The starting design is an 87-residue minibinder that lays its first strand along a strand of the target, a bacterial HicB family protein, and rests its second helix on the neighbouring surface. All structures and binding outcomes described here come from computation, and none has been measured.

Target sequence: MMRYRGYEARVEPDPRAGILHGEVVGIRDVITFQAESADQIEQAFHDSVDYYLGFCRRRGEHPETPGQ

Starting binder sequence: GRPRVVIIQVGEDGPPIKVVRPIRSLRDVLRIADEVIEEYRDEISPRAARRLRRAAELAVEILRRRGVPDADLGGDVILSPRPRPER

Computed backbone of the complex, before any changes:
Amino acid sequence: MMRYRGYEARVEPDPRAGILHGEVVGIRDVITFQAESADQIEQAFHDSVDYYLGFCRRRGEHPETPGQ
Amino acid sequence: GRPRVVIIQVGEDGPPIKVVRPIRSLRDVLRIADEVIEEYRDEISPRAARRLRRAAELAVEILRRRGVPDADLGGDVILSPRPRPER
């Protein structure tokens, strides 16, 4: 399981699309990302978490944290 | 409750298009994905469109698995389809 800025993500192959699909776990908001390789999926995870945190800040909302 | 955030990031070839749309139900996620694919048909490749649609299907499955009730589903979906390569 990948970890970044307090979030954890699960990655699974998606054979229909020939890609890796990632999903942040432990929260009710949905953060998903895709990449074509293992090297790229970690960067996609970081980018999606960074975007999520920025989005919540811009909307004046607290981001969800795992375990809450 | 709290407005829901649904992020569907498809890829990183070139600068991603970020599309933010309000949602009120699980069906809005797929409907919006189809609308974005049509609206941006000159900006994204057929491959990127298929990946976005598949990613939207998976996001709906995640929401269902997490038991997010419709009363809590108000919020936004953010779709990030790949831009079409220019040559």

Binder residues Val5, Ile7 and Gln9 pair their backbones with target Val30, Thr32 and Gln34, while their side chains lie against the target's aromatic Phe33, Tyr51, Tyr52 and Phe55. Ahead of this strand, binder Arg2 and Arg4 form salt bridges with target Asp29. The binder's second helix brings more arginines to target Asp14, Glu23 and Glu36. Each variant is compared with the baseline, the best design so far, which at first is this one.

The swap R4T reduces predicted binding. In the binder's opening loop, Arg4 lies against target Arg28 and forms salt bridges with Asp29 and Glu64. Threonine is short and uncharged, and it only grazes Arg28 and Asp29. Losing the charge pairing in this acidic region is a plausible cost, and Arg4 stays.

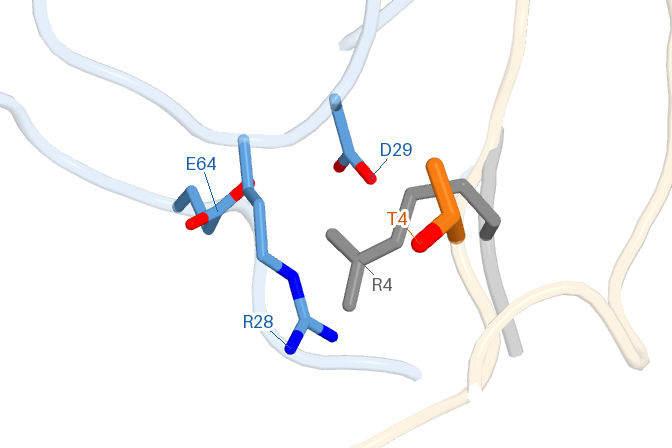
R4T, with the old side chain in gray, the new one in orange, and target Arg28, Asp29 and Glu64 in blue. The close-ups each come from a single predicted structure, whose polar contacts are dashed; a bond that most other predictions lack is treated as absent in the text.

With P3Y, K18L and I78F together, the modelled interaction gets much weaker. Binder Tyr3 meets target Arg28, whereas the proline met Glu61. Leu18 gives up the lysine's contact with target Tyr51, and Phe78, in the binder's third strand, loses the isoleucine's packing against Tyr51 and Phe55. Uncovering these rings probably hurts, although the three swaps cannot be judged separately.

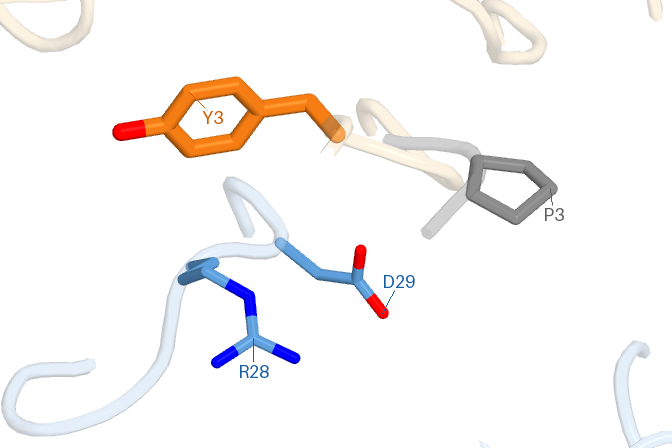
P3Y near target Arg28 and Asp29, with the old binder laid onto the new pose.

The variant carrying I7M, I8N and R82M underperforms in silico. Binder Ile7 normally hydrogen-bonds to the target strand and nestles against Ile31, Tyr51 and Tyr52, but Met7 merely brushes Thr32. The pose shifts, and binder Asn8 takes up the backbone pairing that Gln9 makes in the baseline. Position 82 has no steady contact in either form, so the disturbed strand is the likelier cause.

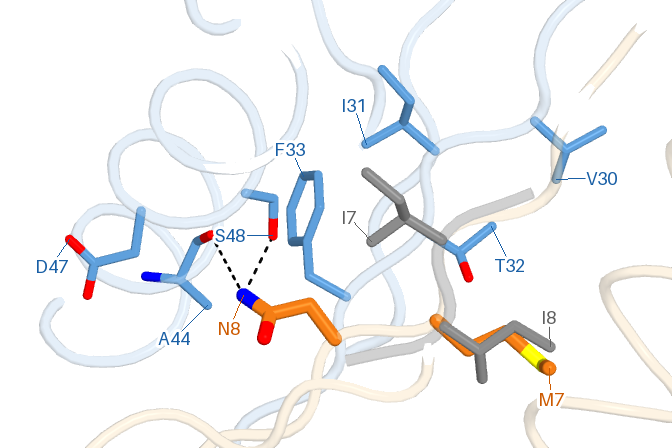
I7M and I8N beside target Val30, Ile31, Thr32, Phe33 and Ser48.

Pairing L58T with R65L leaves predicted binding essentially unchanged. On the binder's second helix, Leu58 touches target His21, and Arg65 pairs with target Glu23 while sitting near the like-charged Arg10. Neither replacement keeps a steady contact. These interactions may be worth little, or relief of the repulsion may offset their loss. The swaps are not kept.

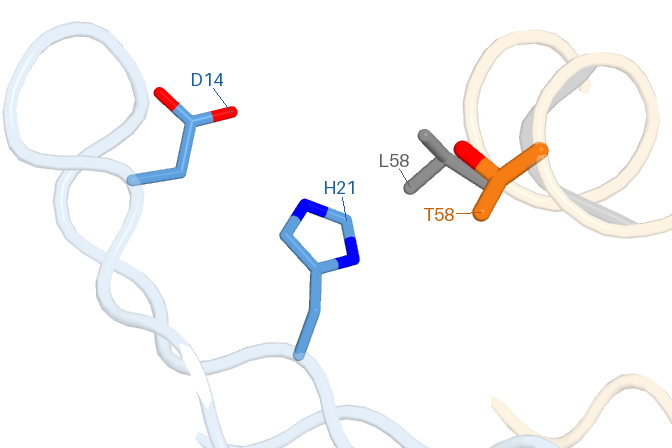
L58T with target Asp14 and His21.

V20I, in the binder's second strand, is predicted to be deleterious. Valine and isoleucine are both branched and nonpolar, differing by one methylene group, and both rest against target Phe55. The contacts do not explain the result.

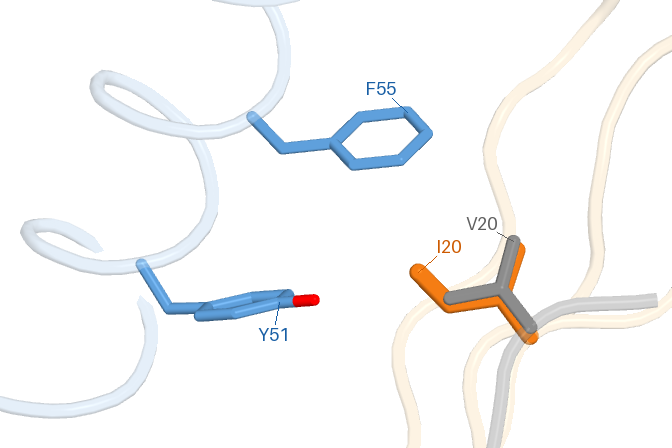
V20I next to target Tyr51 and Phe55.

Computed binding goes down with A55N. Ala55, on the binder's second helix, scarcely reaches target Gln34, whereas asparagine presses against it. Binder Glu12 also ends up near the like-charged target Glu36. That repulsion, or the cost of confining an amide without a new hydrogen bond to the target, may outweigh the added contact.

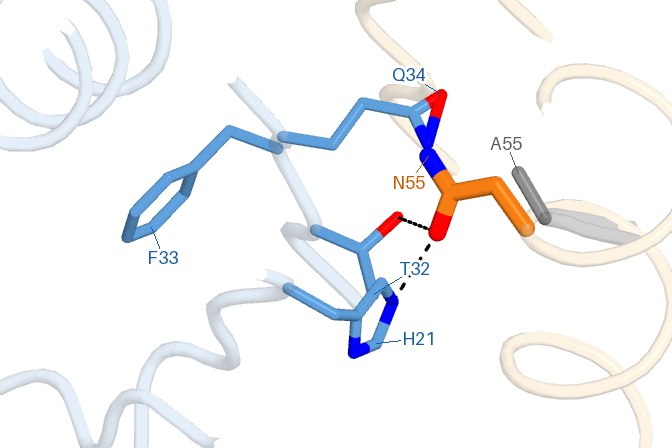
A55N among target His21, Thr32, Phe33 and Gln34.

Combining A59N and L63F on the same helix weakens the modelled interaction. Binder Asn59 gains a hydrogen bond to target Thr32, and Phe63 covers target Val30 as the leucine does. Elsewhere, binder Arg4 loses its salt bridge to Glu64. The local contacts give no clear reason for the decline, though larger side chains may be hard to fit on this face of the helix.

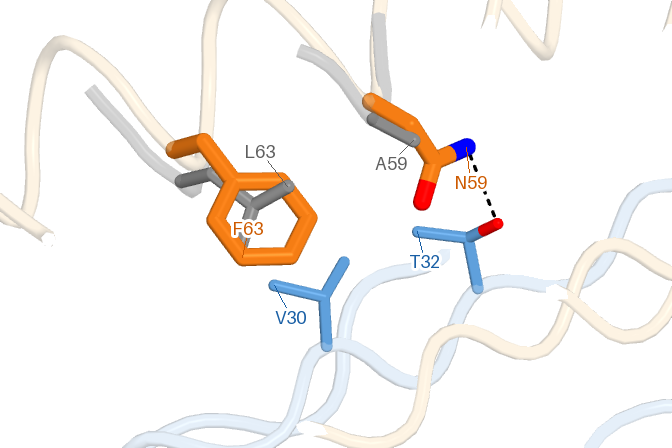
A59N and L63F with target Val30 and Thr32.

P69E is predicted to be neutral. Pro69, in a binder loop, only skims target Arg28, and glutamate finds no lasting partner. Binder Arg2 loses its hydrogen bond to target His62 and Val20 its contact with Phe55, with little apparent consequence. The position seems peripheral, and the starting design remains the baseline.

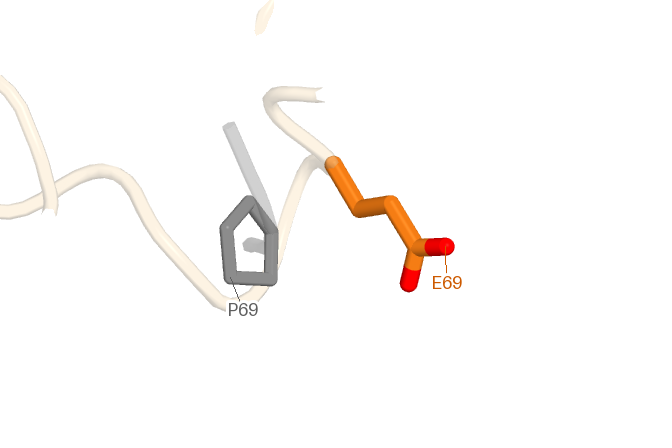
P69E, with the old binder laid onto the new pose and no target residue near enough to draw.

When R4N and V6M are made together, computed binding stays about level. The binder strand slips by one residue: Asn4 assumes the role of Val5 at target Asp29 and Phe55, and Met6 that of Ile7 against Ile31, Tyr51 and Tyr52. The Arg4 salt bridges are gone, but the rebuilt pairing and packing may compensate, which would explain the difference from R4T. Neither swap is carried forward.

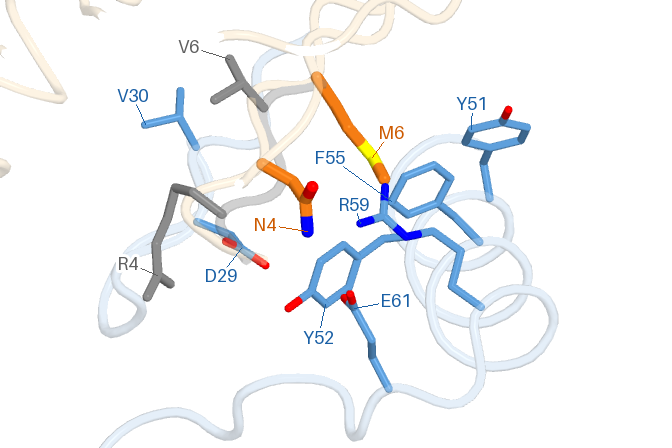
R4N and V6M with target Asp29, Val30, Tyr51, Tyr52 and Phe55.

R2P, V20I and R51L together improve predicted binding. Binder Pro2 gives up the arginine's links to target Asp29 and His62, while Arg4 trades its Glu64 salt bridge for hydrogen bonds to Asp29, Tyr52 and the His62 backbone. Binder Leu51 keeps the contact with target Ile19, a good match for a nonpolar side chain, but drops the polar links to Gln34 and Glu36. Ile20 makes only glancing contact with target Tyr51 and Phe55. Since V20I alone is unfavorable, the gain probably involves one or both of the other swaps. All three enter the baseline.

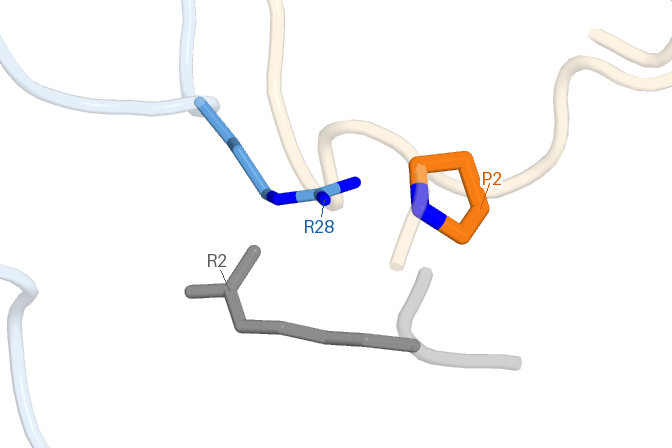
R2P near target Arg28, with the old binder laid onto the new pose.

Against this new baseline, V5K with Q9D underperforms in silico. Binder Lys5 keeps the strand pairing and adds salt bridges to target Asp29 and Glu61, but Arg4 loses its own Asp29 bridge and its bonds to Tyr52 and His62. The adjacent positive side chains may be competing. Binder Asp9 bonds to target Ser48 instead of the Ala44 backbone that glutamine reaches, so either swap could be responsible.

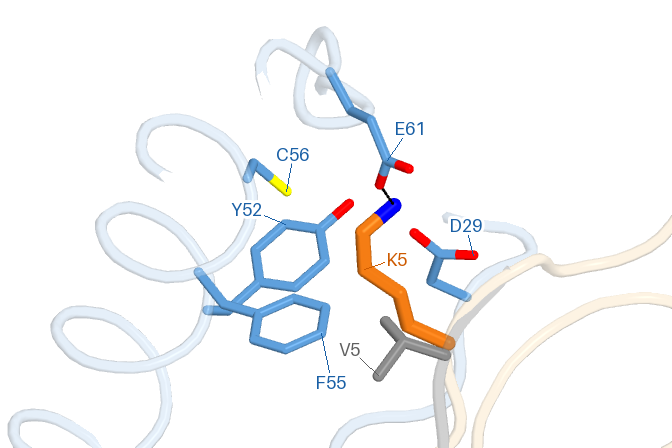
V5K amid target Asp29, Tyr52, Phe55, Cys56 and Glu61.

The modelled interaction gets stronger with I62V. On the binder's second helix, valine touches the same target residues as isoleucine, Glu23 and Val30. New contacts appear elsewhere, as binder Pro3, Arg54 and Leu58 meet target Val30, Ala17 and Asp14, respectively. Trimming one carbon may let the binder settle more closely, and the swap joins the baseline.

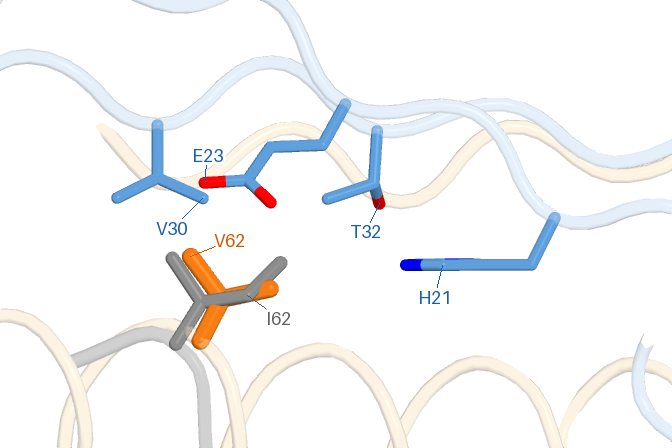
I62V with target His21, Glu23, Val30 and Thr32.

A variant with A59V, R65E and R66T sends computed binding sharply down. Binder Arg66 forms a salt bridge with target Glu23 and hydrogen-bonds to the backbone of Val24, Ile27, Arg28 and Asp29, a task suited to its long reach and branched, hydrogen-donating tip. Threonine does none of this. Glu65 removes the helix's other bridge to Glu23, while Val59 adds only packing against target Thr32. Loss of the arginine network is the likeliest cause, especially as Arg65 was replaced earlier with little net effect.

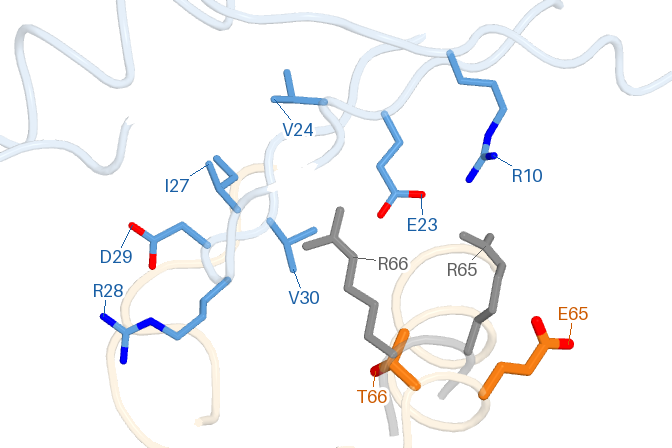
R65E and R66T with target Arg10, Glu23, Val24, Ile27, Arg28 and Asp29.

V62K plus R66H is predicted to be deleterious. Binder His66 makes none of the arginine's contacts, but Lys62 picks up a salt bridge to target Glu23 and a hydrogen bond to the Val24 backbone. This partial replacement may be why the decline is smaller than in the previous variant. The contacts gained with I62V also disappear, and the baseline keeps Val62 and Arg66.

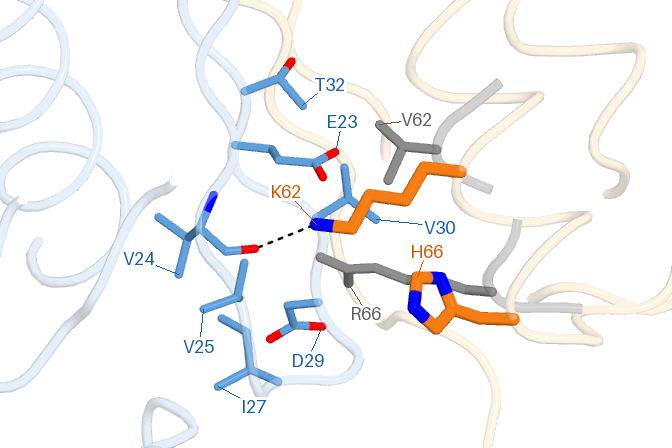
V62K and R66H near target Glu23, Val24, Ile27, Asp29 and Val30.

With V5D, E12H and L51Y, predicted binding is greatly reduced. Binder Asp5 forms a salt bridge with target Arg59, but it sits close to the negative Asp29 and Glu61 and loses the valine's contact with Tyr52. The binder's new His12 and Tyr51 add hydrogen bonds to target Gln40 and Glu36, respectively. Repulsion at position 5 is therefore the most plausible explanation, though it is not tested alone.

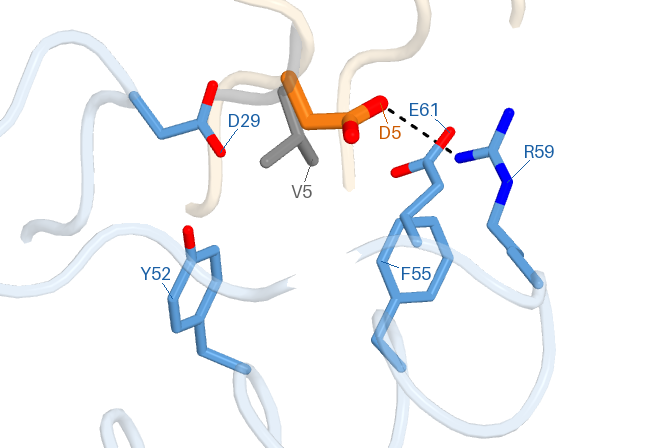
V5D among target Asp29, Tyr52, Phe55, Arg59 and Glu61.

The combination of Q9L, E12D and P46E weakens the modelled interaction. Binder Leu9 preserves the strand pairing and the packing against target Phe33, Asp47 and Ser48, but it has no side-chain amide to bond with the Ala44 backbone. Asp12 touches target Gln40 as the glutamate does, and position 46 has no steady contact either way. The missing hydrogen bond is the clearest candidate for the loss.

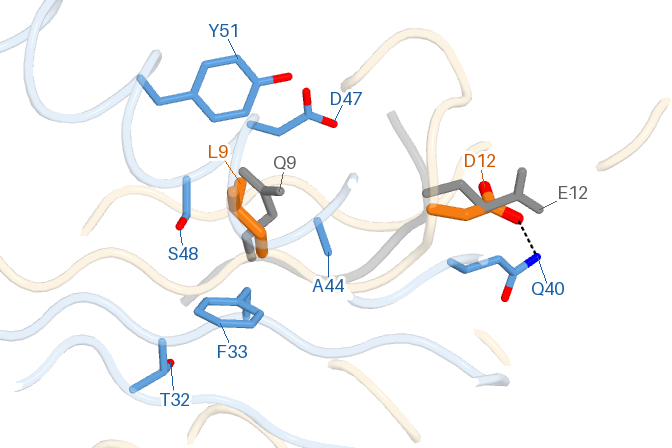
Q9L and E12D with target Phe33, Gln40, Ala44, Asp47 and Ser48.

V5H together with L30P outperforms the baseline in silico. Binder His5 retains the strand pairing and the contacts with target Asp29 and Phe55, gives up Tyr52, and adds a hydrogen bond to Glu61. Binder Val10 also comes to rest on target Gln34. A polar ring seems well suited to this border between aromatic and acidic residues. Position 30, in the binder's first helix, makes no steady target contact, but proline could act through the fold, so the credit belongs to the pair. Both swaps are kept.

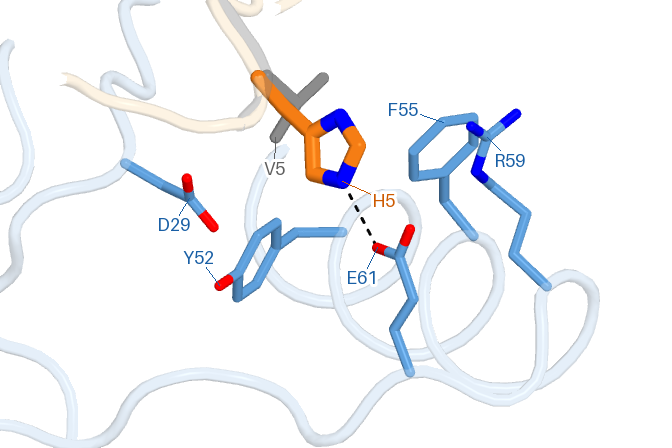
V5H among target Asp29, Tyr52, Phe55, Arg59 and Glu61.

The best design overall thus carries R2P, V5H, V20I, L30P, R51L and I62V. Its predicted binding is far better than that of the starting design, and its interface is modelled with confidence.

Final binder sequence: GPPRHVIIQVGEDGPPIKVIRPIRSLRDVPRIADEVIEEYRDEISPRAARLLRRAAELAVEVLRRRGVPDADLGGDVILSPRPRPER

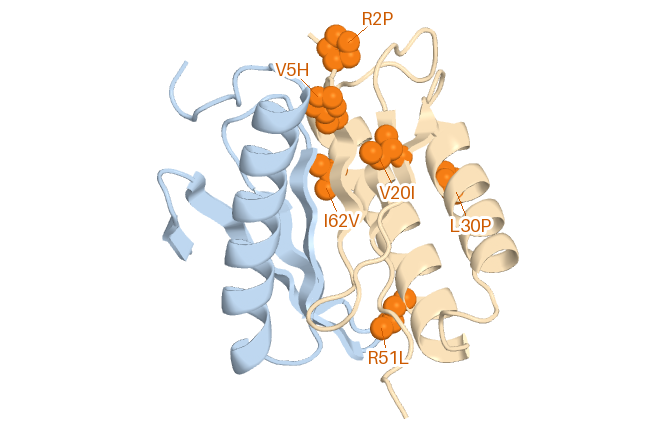
The whole final complex, with the target in pale blue, the binder in pale orange and the side chains that differ from the start as orange spheres.

For this target, the predictions favor a binder strand that pairs with target Val30, Thr32 and Gln34 through positions 5, 7 and 9. Position 5 does best with a side chain that can lie on target Phe55 and hydrogen-bond to Glu61, as histidine does. Position 7 suits a branched nonpolar residue against target Ile31, Tyr51 and Tyr52, and position 9 a glutamine that reaches the Ala44 backbone. Alongside, binder Lys18 and Ile78 appear worth keeping to cover the target's aromatic rings.

The models also favor arginine at binder positions 4 and 66, where it engages target Asp29 and Glu23, respectively, along with nearby backbone. On the second helix they prefer compact residues, with alanine at 55 and 59 and valine at 62, and they accept leucine at 51 against target Ile19. They argue against negative charge at position 5, a lysine there that may compete with Arg4, shortening Arg66, and adding bulk to the helix where it crosses the target's strands.